The target is a bacterial heavy metal-responsive transcriptional regulator, or possibly one domain of it.

Target sequence: MARYTIGQLARAAGLKIETIRYYERIELIPYAERDASGYRRYTEEDLKRLHFIAMAKRHGFTLREIHELLELRVAPRRTCADVRRVAQEKMHDLEVKIAELKHMKKALQQLITNCQSETPASQCPILDAFDYETPAGL

Starting minibinder sequence: GEEEEDEFIRRYLKKYGQDDIEDPQDFLDDFGFDFLDFLKKQRGEEEDEEEIEEEEKILIEFAKEYLKENEDEFDEDRFEFLREFVRRFLESQ

Predicted structure:
């Protein structure tokens, strides 16, 4: 049973219309049916799926990972062990990120400690560090 | 071309434009999404996800302003309303 137009779904989910369209194209939500007036019609199940996506994003999952979780949920041969694997991989990713953030924090703290208030901003070592540091992935 | 665009609008209105429309903005947005798909098929273009998302964002913003300025025409002559929408949108690209 269709309940929402695209605008109604967007407002109910707290999302932009283009985000819903994007989620449709990458099949994160199913394509809407069209009613006789030409509206794309979405269901309460679509709204629940959008809330799931929003919550998973808040826990640091990428849209690709969320797609995998949603596929696992409906797969008849999958168990909670499959979901646990995806969650464990995310936890490992988070531990790596925490270590990186701690390293960045220490580096920034050292730059702040070395900053002299009377130095012109054009000569500030904090800004200089951003000019000379290599991008990640060298 | 212009003639294929008019035929697209006629077919769209024959299929969908028969009833009273409660939410003209959502109607116009859904029309616009189908029109963008029509243009891509006509031009044979491949686009990545970022290009498609940006085009739809631009269309949604354009449609919002167009309806605000032309809301009276929506019910008077829906074909001409959509034809002018398409014409102005293509000129803005």
């Amino acid at each position: 049973m269709a309940r929402y137009t695209i605008g109604q779904l967007a407002r109910a989910a707290g999302l932009k219309i283009e985000t819903i369209r994007y989620y449709e194209r990458i099949e994160l939500i199913p394509y809407a049916e069209r009613d006789a007036s030409g509206y794309r019609r979405y269901t309460e199940e679509d709204l629940k799926r959008l809330h799931f996506i929003a919550m998973a994003k808040r826990h640091g999952f990428t849209l690709r990972e969320i797609h995998e979780l949603l596929e696992l949920r409906v797969a008849p041969r999958r168990t909670c062990a499959d979901v646990r694997r995806v969650a464990q991989e995310k936890m490992h990713d988070l531990e790596v990120k925490i270590a990186e953030l701690k390293h960045m924090k220490k580096a920034l703290q050292q730059l702040i400690t070395n900053c002299q208030s009377e130095t012109p901003a054009s000569q500030c070592p904090i800004l200089d560090a951003f000019d000379y540091e290599t991008p990640a992935g060298l | 071309g212009e003639e294929e665009e008019d035929e697209f609008i006629r077919r769209y209105l024959k299929k969908y434009g028969q009833d009273d429309i409660e939410d003209p903005q959502d109607f116009l947005d859904d029309f616009g999404f189908d029109f963008l798909d029509f243009l891509k098929k006509q031009r044979g273009e491949e686009e990545d996800e970022e290009e498609i998302e940006e085009e739809e964002k631009i269309l949604i913003e354009f449609a919002k302003e167009y309806l605000k300025e032309n809301e009276d025409e929506f019910d008077e002559d829906r074909f001409e309303f959509l034809r002018e929408f398409v014409r102005r949108f293509l000129e803005s690209q």

All structures and binding outcomes here are computed predictions, with no affinity measurements behind them.

The first variant combines D29E and E56V. In the starting design, which is the initial baseline, binder D29 in helix 2 grazes target I17, while E56 in helix 3 lies against target R21 and forms salt bridges with R21 and R25. Together, these mutations are predicted to weaken binding sharply. No reliable complex emerges. Valine cannot pair with the arginines, a plausible cause, although D29E may contribute.

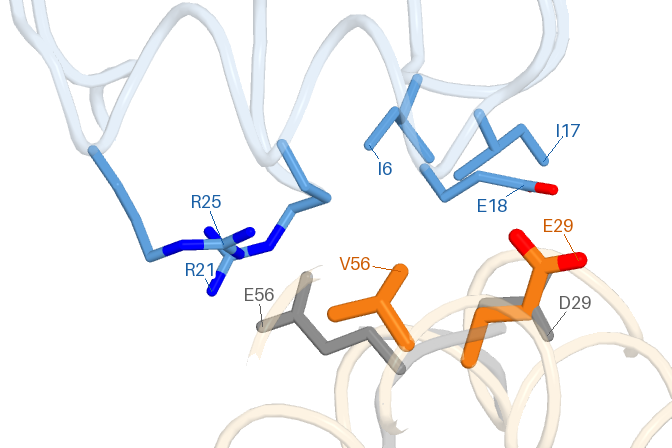
E56V and D29E overlaid on the baseline pose near target I17, R21 and R25, with old side chains gray, new ones orange and target residues blue. Dashes in these pictures mark polar contacts in a single prediction; the discussion ignores those that don't recur across predictions.

F33L changes a helix 2 phenylalanine that rests against target I17, R21 and R40. The mutant should bind far less avidly than the baseline. Its position on the target is uncertain. Leucine is still hydrophobic but lacks the broad aromatic face, which probably helps span the isoleucine and the arginine side chains.

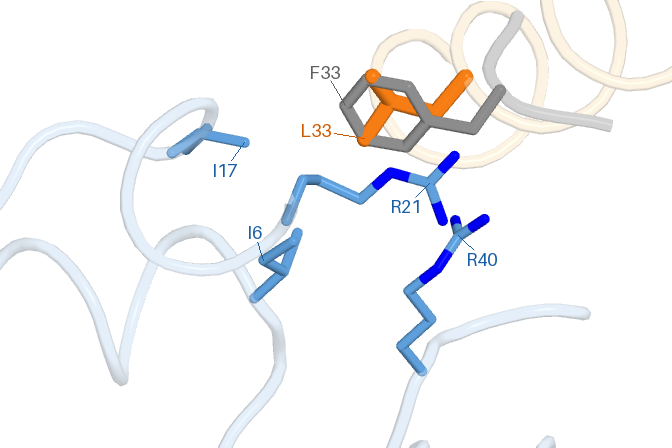
F33L with target I6, I17, R21 and R40.

E56L replaces, by itself, the binder glutamate paired with target R21 and R25. This variant is expected to leave the binder much less able to bind. It yields no dependable pose. Leucine could cover the hydrocarbon part of an arginine but cannot balance its charge, suggesting that the carboxylate matters here.

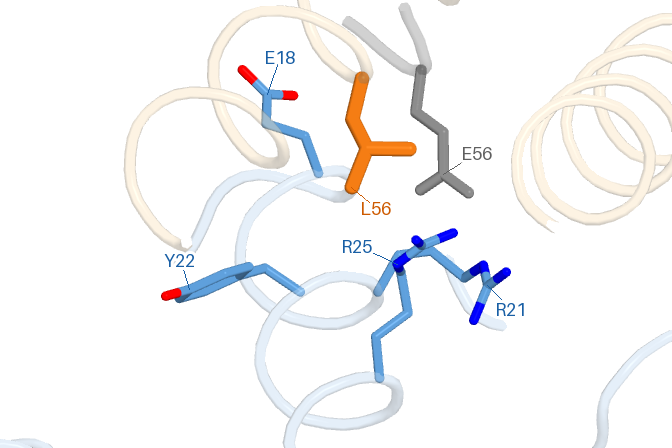
E56L with target E18, R21, Y22 and R25.

Y16Q alters a helix 1 tyrosine lying against target R34, S37 and G38. Judged against the baseline, it confers greatly diminished predicted binding. New contacts cannot be assigned. Glycine leaves the target backbone exposed to a flat ring, and flexible glutamine presumably covers that surface poorly.

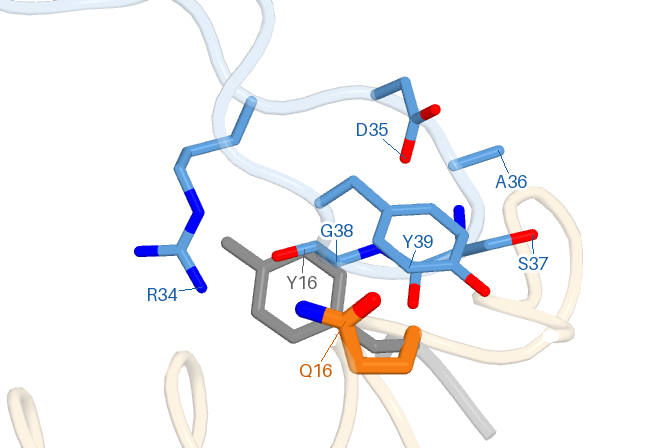
Y16Q overlaid on the baseline pose beside target R34, S37 and G38.

The next variant pairs D23N with E56R. Binder D23, in a loop, touches target Y39 and hydrogen-bonds to it through its own backbone, while E56 bridges target R21 and R25. The variant shows greatly reduced binding in the model. The binder has no well-defined placement. An arginine facing these arginines is likely to be repelled, and the effect of D23N cannot be separated from this.

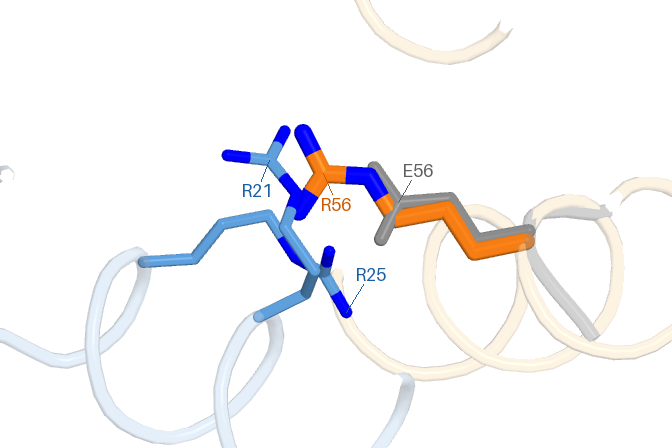
E56R overlaid on the baseline pose with target R21 and R25.

D30N neutralizes a helix 2 aspartate that engages target R40 through close contact, a salt bridge and hydrogen bonds involving the backbone of each residue. The mutation is predicted to weaken binding severely. No credible pose remains. Asparagine is nearly the same size and can still hydrogen-bond, so the lost charge is the likeliest explanation.

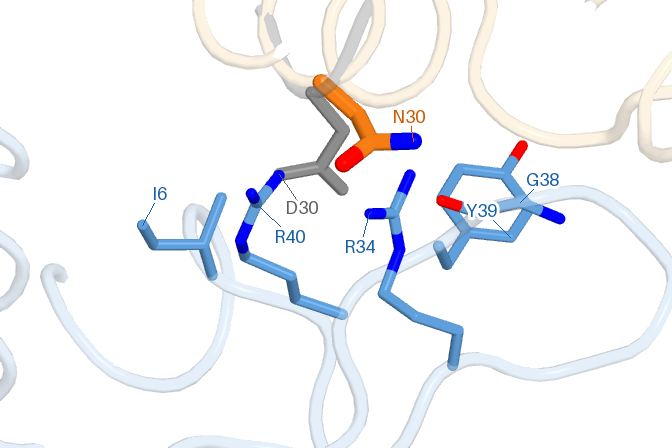
D30N overlaid on the baseline pose near target R34, Y39 and R40.

Y16E and I52L are introduced together. Binder Y16 covers target R34, S37 and G38, and I52 in helix 3 leans on target R25. This mutant should bind much less avidly than the baseline. Its interface is unresolved. As with Y16Q, removing the ring may suffice, even though glutamate could attract R34. The role of I52L is unknown.

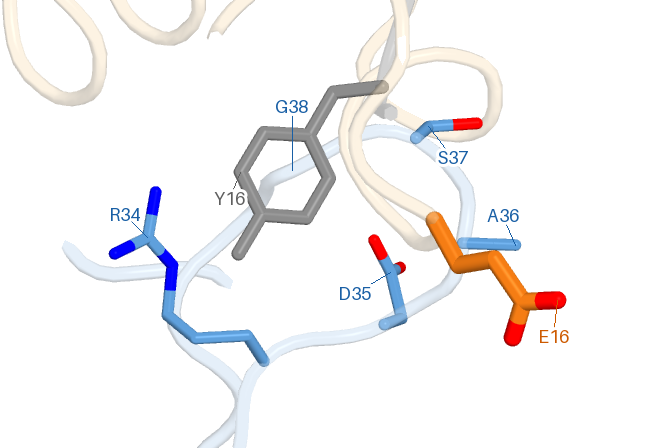
Y16E overlaid on the baseline pose beside target R34, S37 and G38.

Another variant carries D29R and E53D. Binder D29 only brushes target I17, and E53 in helix 3 makes marginal contact with target Y22 and R25. The pair is thought to leave the binder far less able to bind. The model settles on no particular arrangement. Such slight original contacts do not explain the loss, and neither mutation is tested alone.

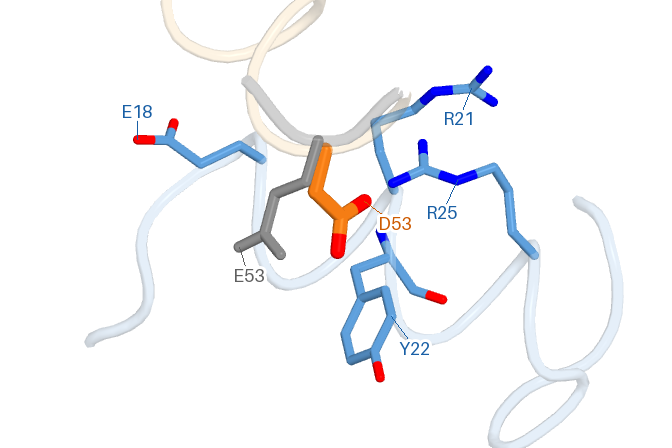
E53D overlaid on the baseline pose near target E18, Y22 and R25.

Y12E replaces a helix 1 tyrosine that hydrogen-bonds to target R34. Relative to the baseline, it confers a large drop in predicted binding. No trustworthy complex forms. Although its charge complements arginine, glutamate may lack the reach or bulk that the tyrosine supplies.

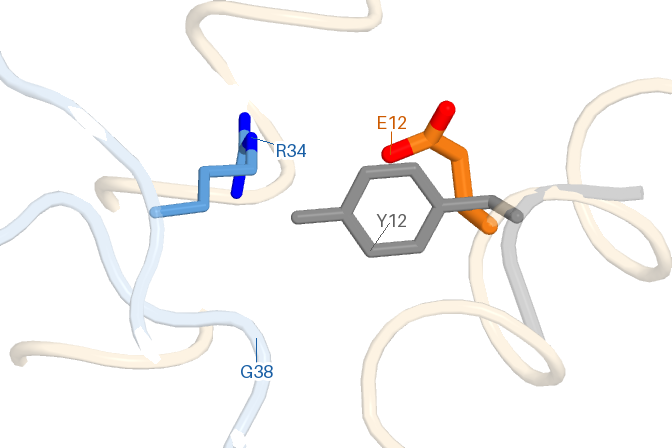
Y12E with target R34 and G38.

D23E lengthens the binder loop residue that touches target Y39 and bonds to it through the main chain. The variant shows much poorer computed binding. Its contacts cannot be established. Both the charge and the backbone groups are retained, so the cause is unclear, though the shorter aspartate may help shape the loop.

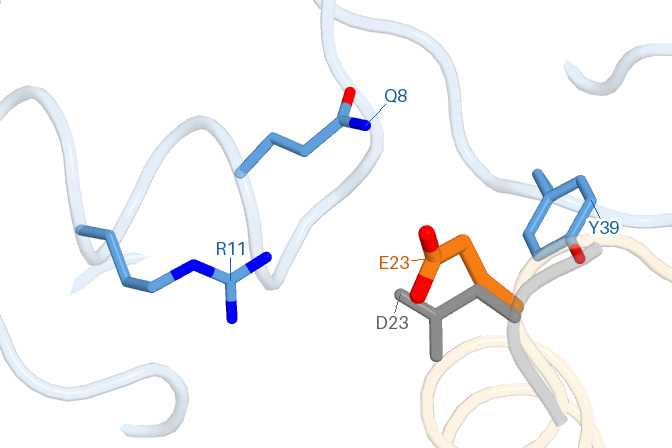
D23E overlaid on the baseline pose near target Q8, R11 and Y39.

E49L replaces a helix 3 glutamate that contacts target Y22 and forms a salt bridge with target R25. This mutation is predicted to strengthen binding, and the variant becomes the baseline. L49 now lies against R25, giving up the salt bridge and the Y22 contact, while binder E53 gains contact with target E18. Leucine may suit the hydrocarbon stem of R25, whose charge can still be met by binder E56.

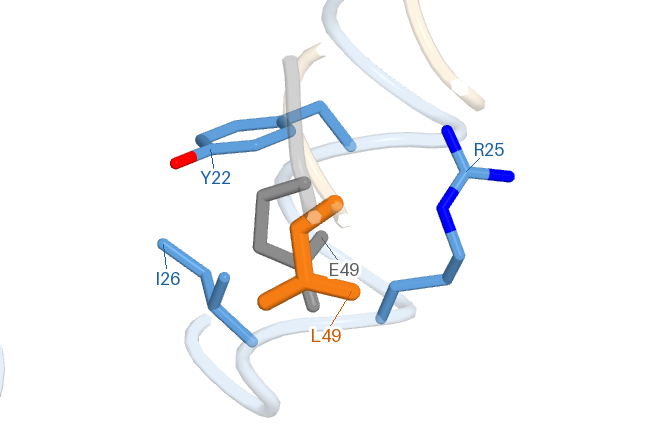
E49L with target Y22, R25 and I26.

D26W is made on the E49L background. Binder D26, in helix 2, sits against target T5 and Y39 and hydrogen-bonds to T5 and the backbone of G7. The mutant should bind far less avidly than the baseline. It cannot be placed with confidence. Aspartate is well suited to accepting hydrogen bonds near the start of a target helix, whereas tryptophan probably loses them and crowds the site.

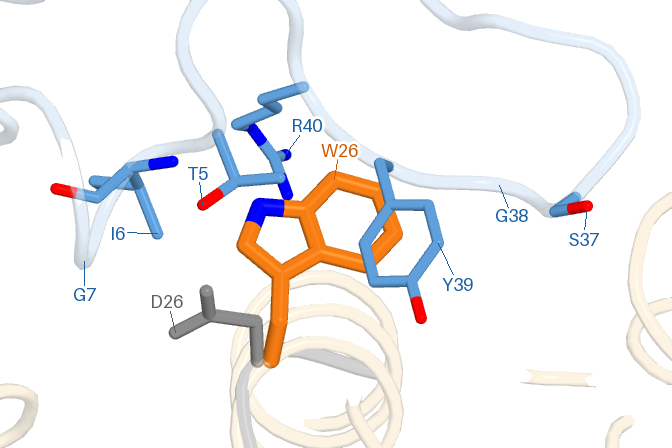
D26W overlaid on the baseline pose near target T5, G7 and Y39.

K57T and I60F both fall in helix 3. Binder K57 touches target E18 but lies near the like-charged target K16, and I60 contacts target I17 and E18. The variant is expected to leave the binder much less able to bind. No convincing interface appears. Any relief of repulsion may be outweighed by lost contact with E18 or by a poor fit of the larger ring.

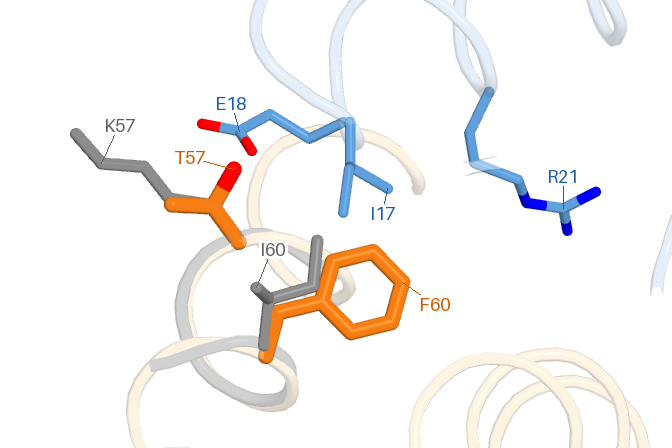
I60F and K57T overlaid on the baseline pose near target I17, E18 and R21.

E22G is combined with E56L. In this baseline, binder loop residue E22 scarcely reaches target Y39, while E56 still pairs with target R21 and R25. Judged against the baseline, the combination confers greatly diminished predicted binding. The pose is indeterminate. E56L alone had a similar effect on the starting design, so little can be concluded about the glycine.

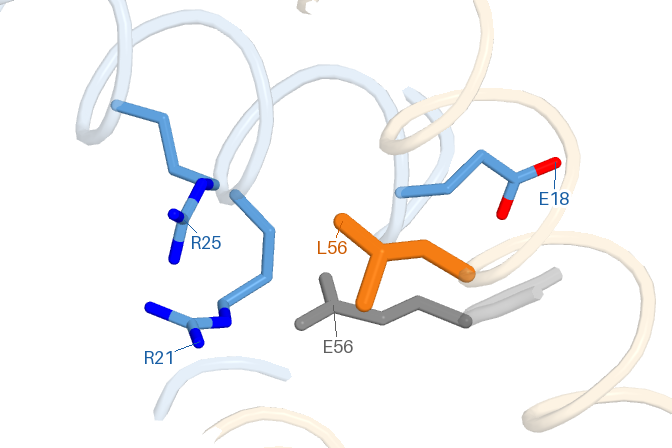
E56L with target E18, R21 and R25.

Y16H and D29V change the binder tyrosine over target R34, S37 and G38 and the aspartate at the edge of target I17. The variant shows strongly reduced binding in the model. No reliable contacts can be read. Histidine's smaller, more polar ring may be a poor substitute for tyrosine, in line with the other changes at position 16, but D29V could also be responsible.

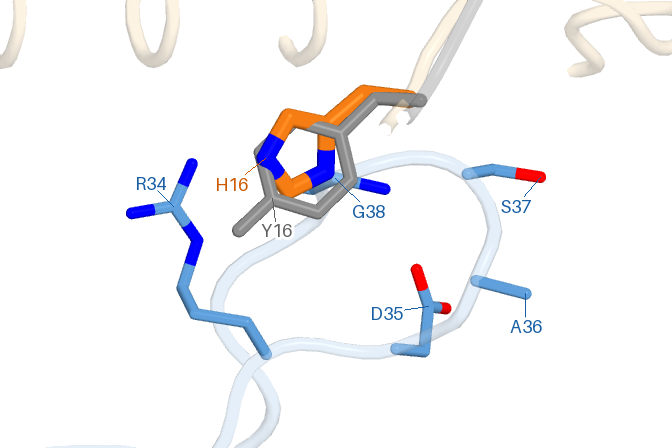
Y16H overlaid on the baseline pose beside target R34, S37 and G38.

D30L puts a hydrophobic side chain in place of the binder aspartate that salt-bridges and hydrogen-bonds to target R40. It is predicted to weaken binding substantially. The docking becomes uncertain. Polar asparagine and nonpolar leucine thus fare alike, which supports a need for negative charge at position 30.

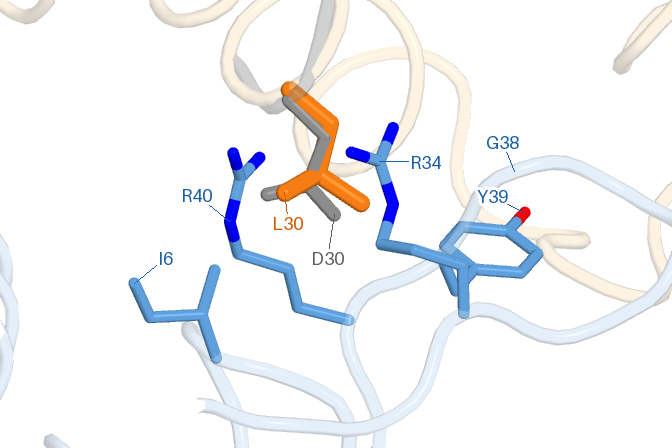
D30L overlaid on the baseline pose near target R34, Y39 and R40.

E56T substitutes a short polar residue for the binder glutamate linking target R21 and R25. The mutant should bind much less avidly than the baseline. No well-supported pose is found. A hydroxyl apparently cannot stand in for a long acidic side chain, and threonine's low helix propensity may add to the cost.

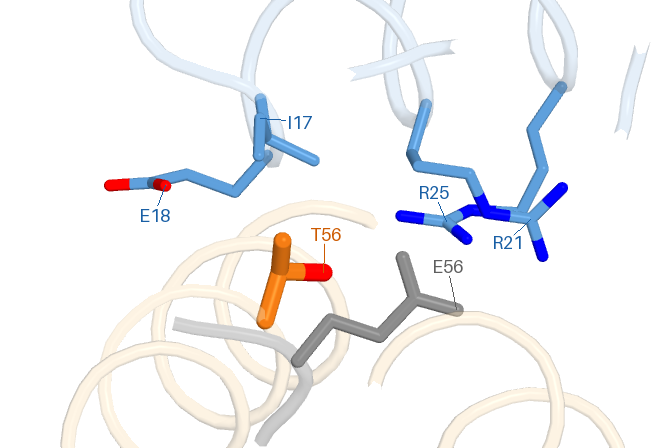
E56T overlaid on the baseline pose near target E18, R21 and R25.

D29Y is paired with E53K. Binder D29 has only glancing contact with target I17, and E53 lies against target E18 and Y22. The variant is predicted to leave the binder better able to bind, and both mutations are carried forward with E49L. Y29 now rests on I17, K53 keeps the Y22 contact but not that with E18, and binder E50 gains a hydrogen bond to Y22. The ring may cover the hydrophobic I17 more fully, and lysine removes an acid from beside E18, but the contributions cannot be separated.

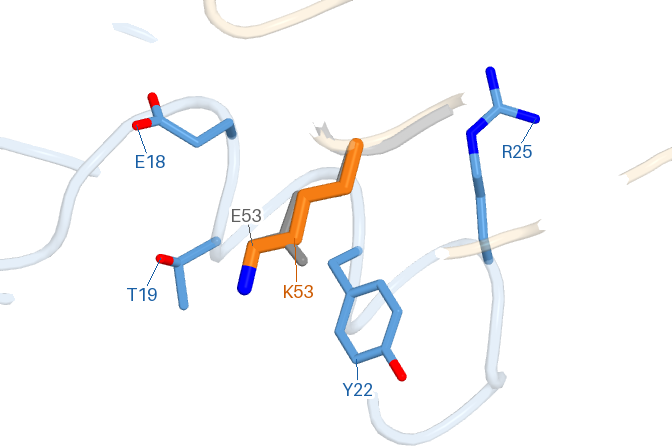
E53K with target E18, T19, Y22 and R25.

Y12F and L49F are then made together. Binder Y12 hydrogen-bonds to target R34, and L49 lies along target R25. Compared with the updated baseline, they confer far weaker predicted binding, and neither is kept. The complex is no longer well defined. Phenylalanine lacks the hydroxyl for the R34 bond and may be too bulky at position 49, so either could account for the result.

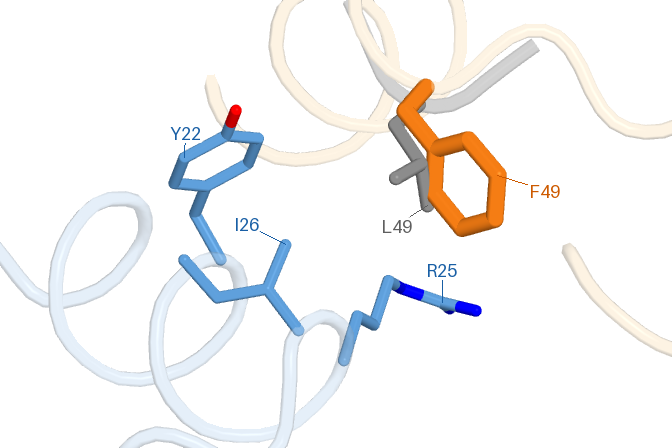
L49F overlaid on the baseline pose near target Y22, R25 and I26.

The best design overall carries D29Y, E49L and E53K. It is predicted to bind far better than the starting design, with a confidently modelled interface that also includes a salt bridge from binder D37 to target R25.

Final sequence: GEEEEDEFIRRYLKKYGQDDIEDPQDFLYDFGFDFLDFLKKQRGEEEDLEEIKEEEKILIEFAKEYLKENEDEFDEDRFEFLREFVRRFLESQ

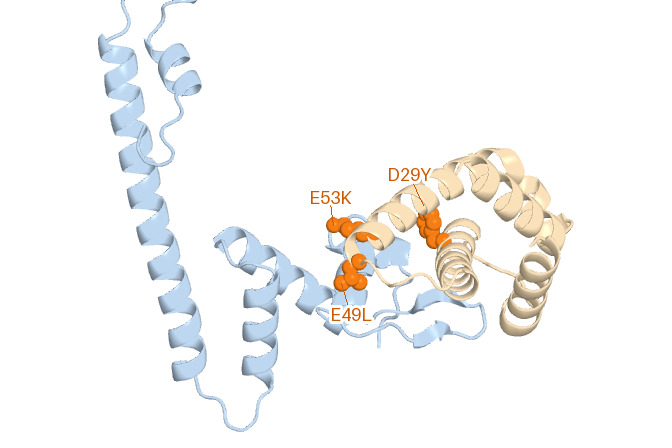
The final complex, with the target pale blue, the binder pale orange and side chains that differ from the start as orange spheres.

Against this target, the predictions favor well-placed acids facing its arginines. Binder D30 pairs with target R40, and binder E56 with target R21 and R25, and every variant that neutralizes or reverses either charge loses much of its predicted binding. Binder D34 also pairs with target R34 and R40, though it is untested. Near target T5, G7 and Y39, short aspartates are preferred at binder positions 23 and 26.

The predictions also favor aromatic side chains: F33 against target I17, R21 and R40, Y16 over target S37 and G38, and Y12 bonded to target R34. Binder K57 and I60, near target I17 and E18, are changed only together and are best retained. The predicted gains come from leucine at binder position 49, against target R25, and from the combination of Y29 on target I17 with K53 on target Y22. The changes to avoid are removing the acid at 30 or 56, replacing the ring at 12, 16 or 33 with a nonaromatic side chain, and enlarging 23 or 26. Even similar residues can be costly in the model, as D23E, D30N and F33L show.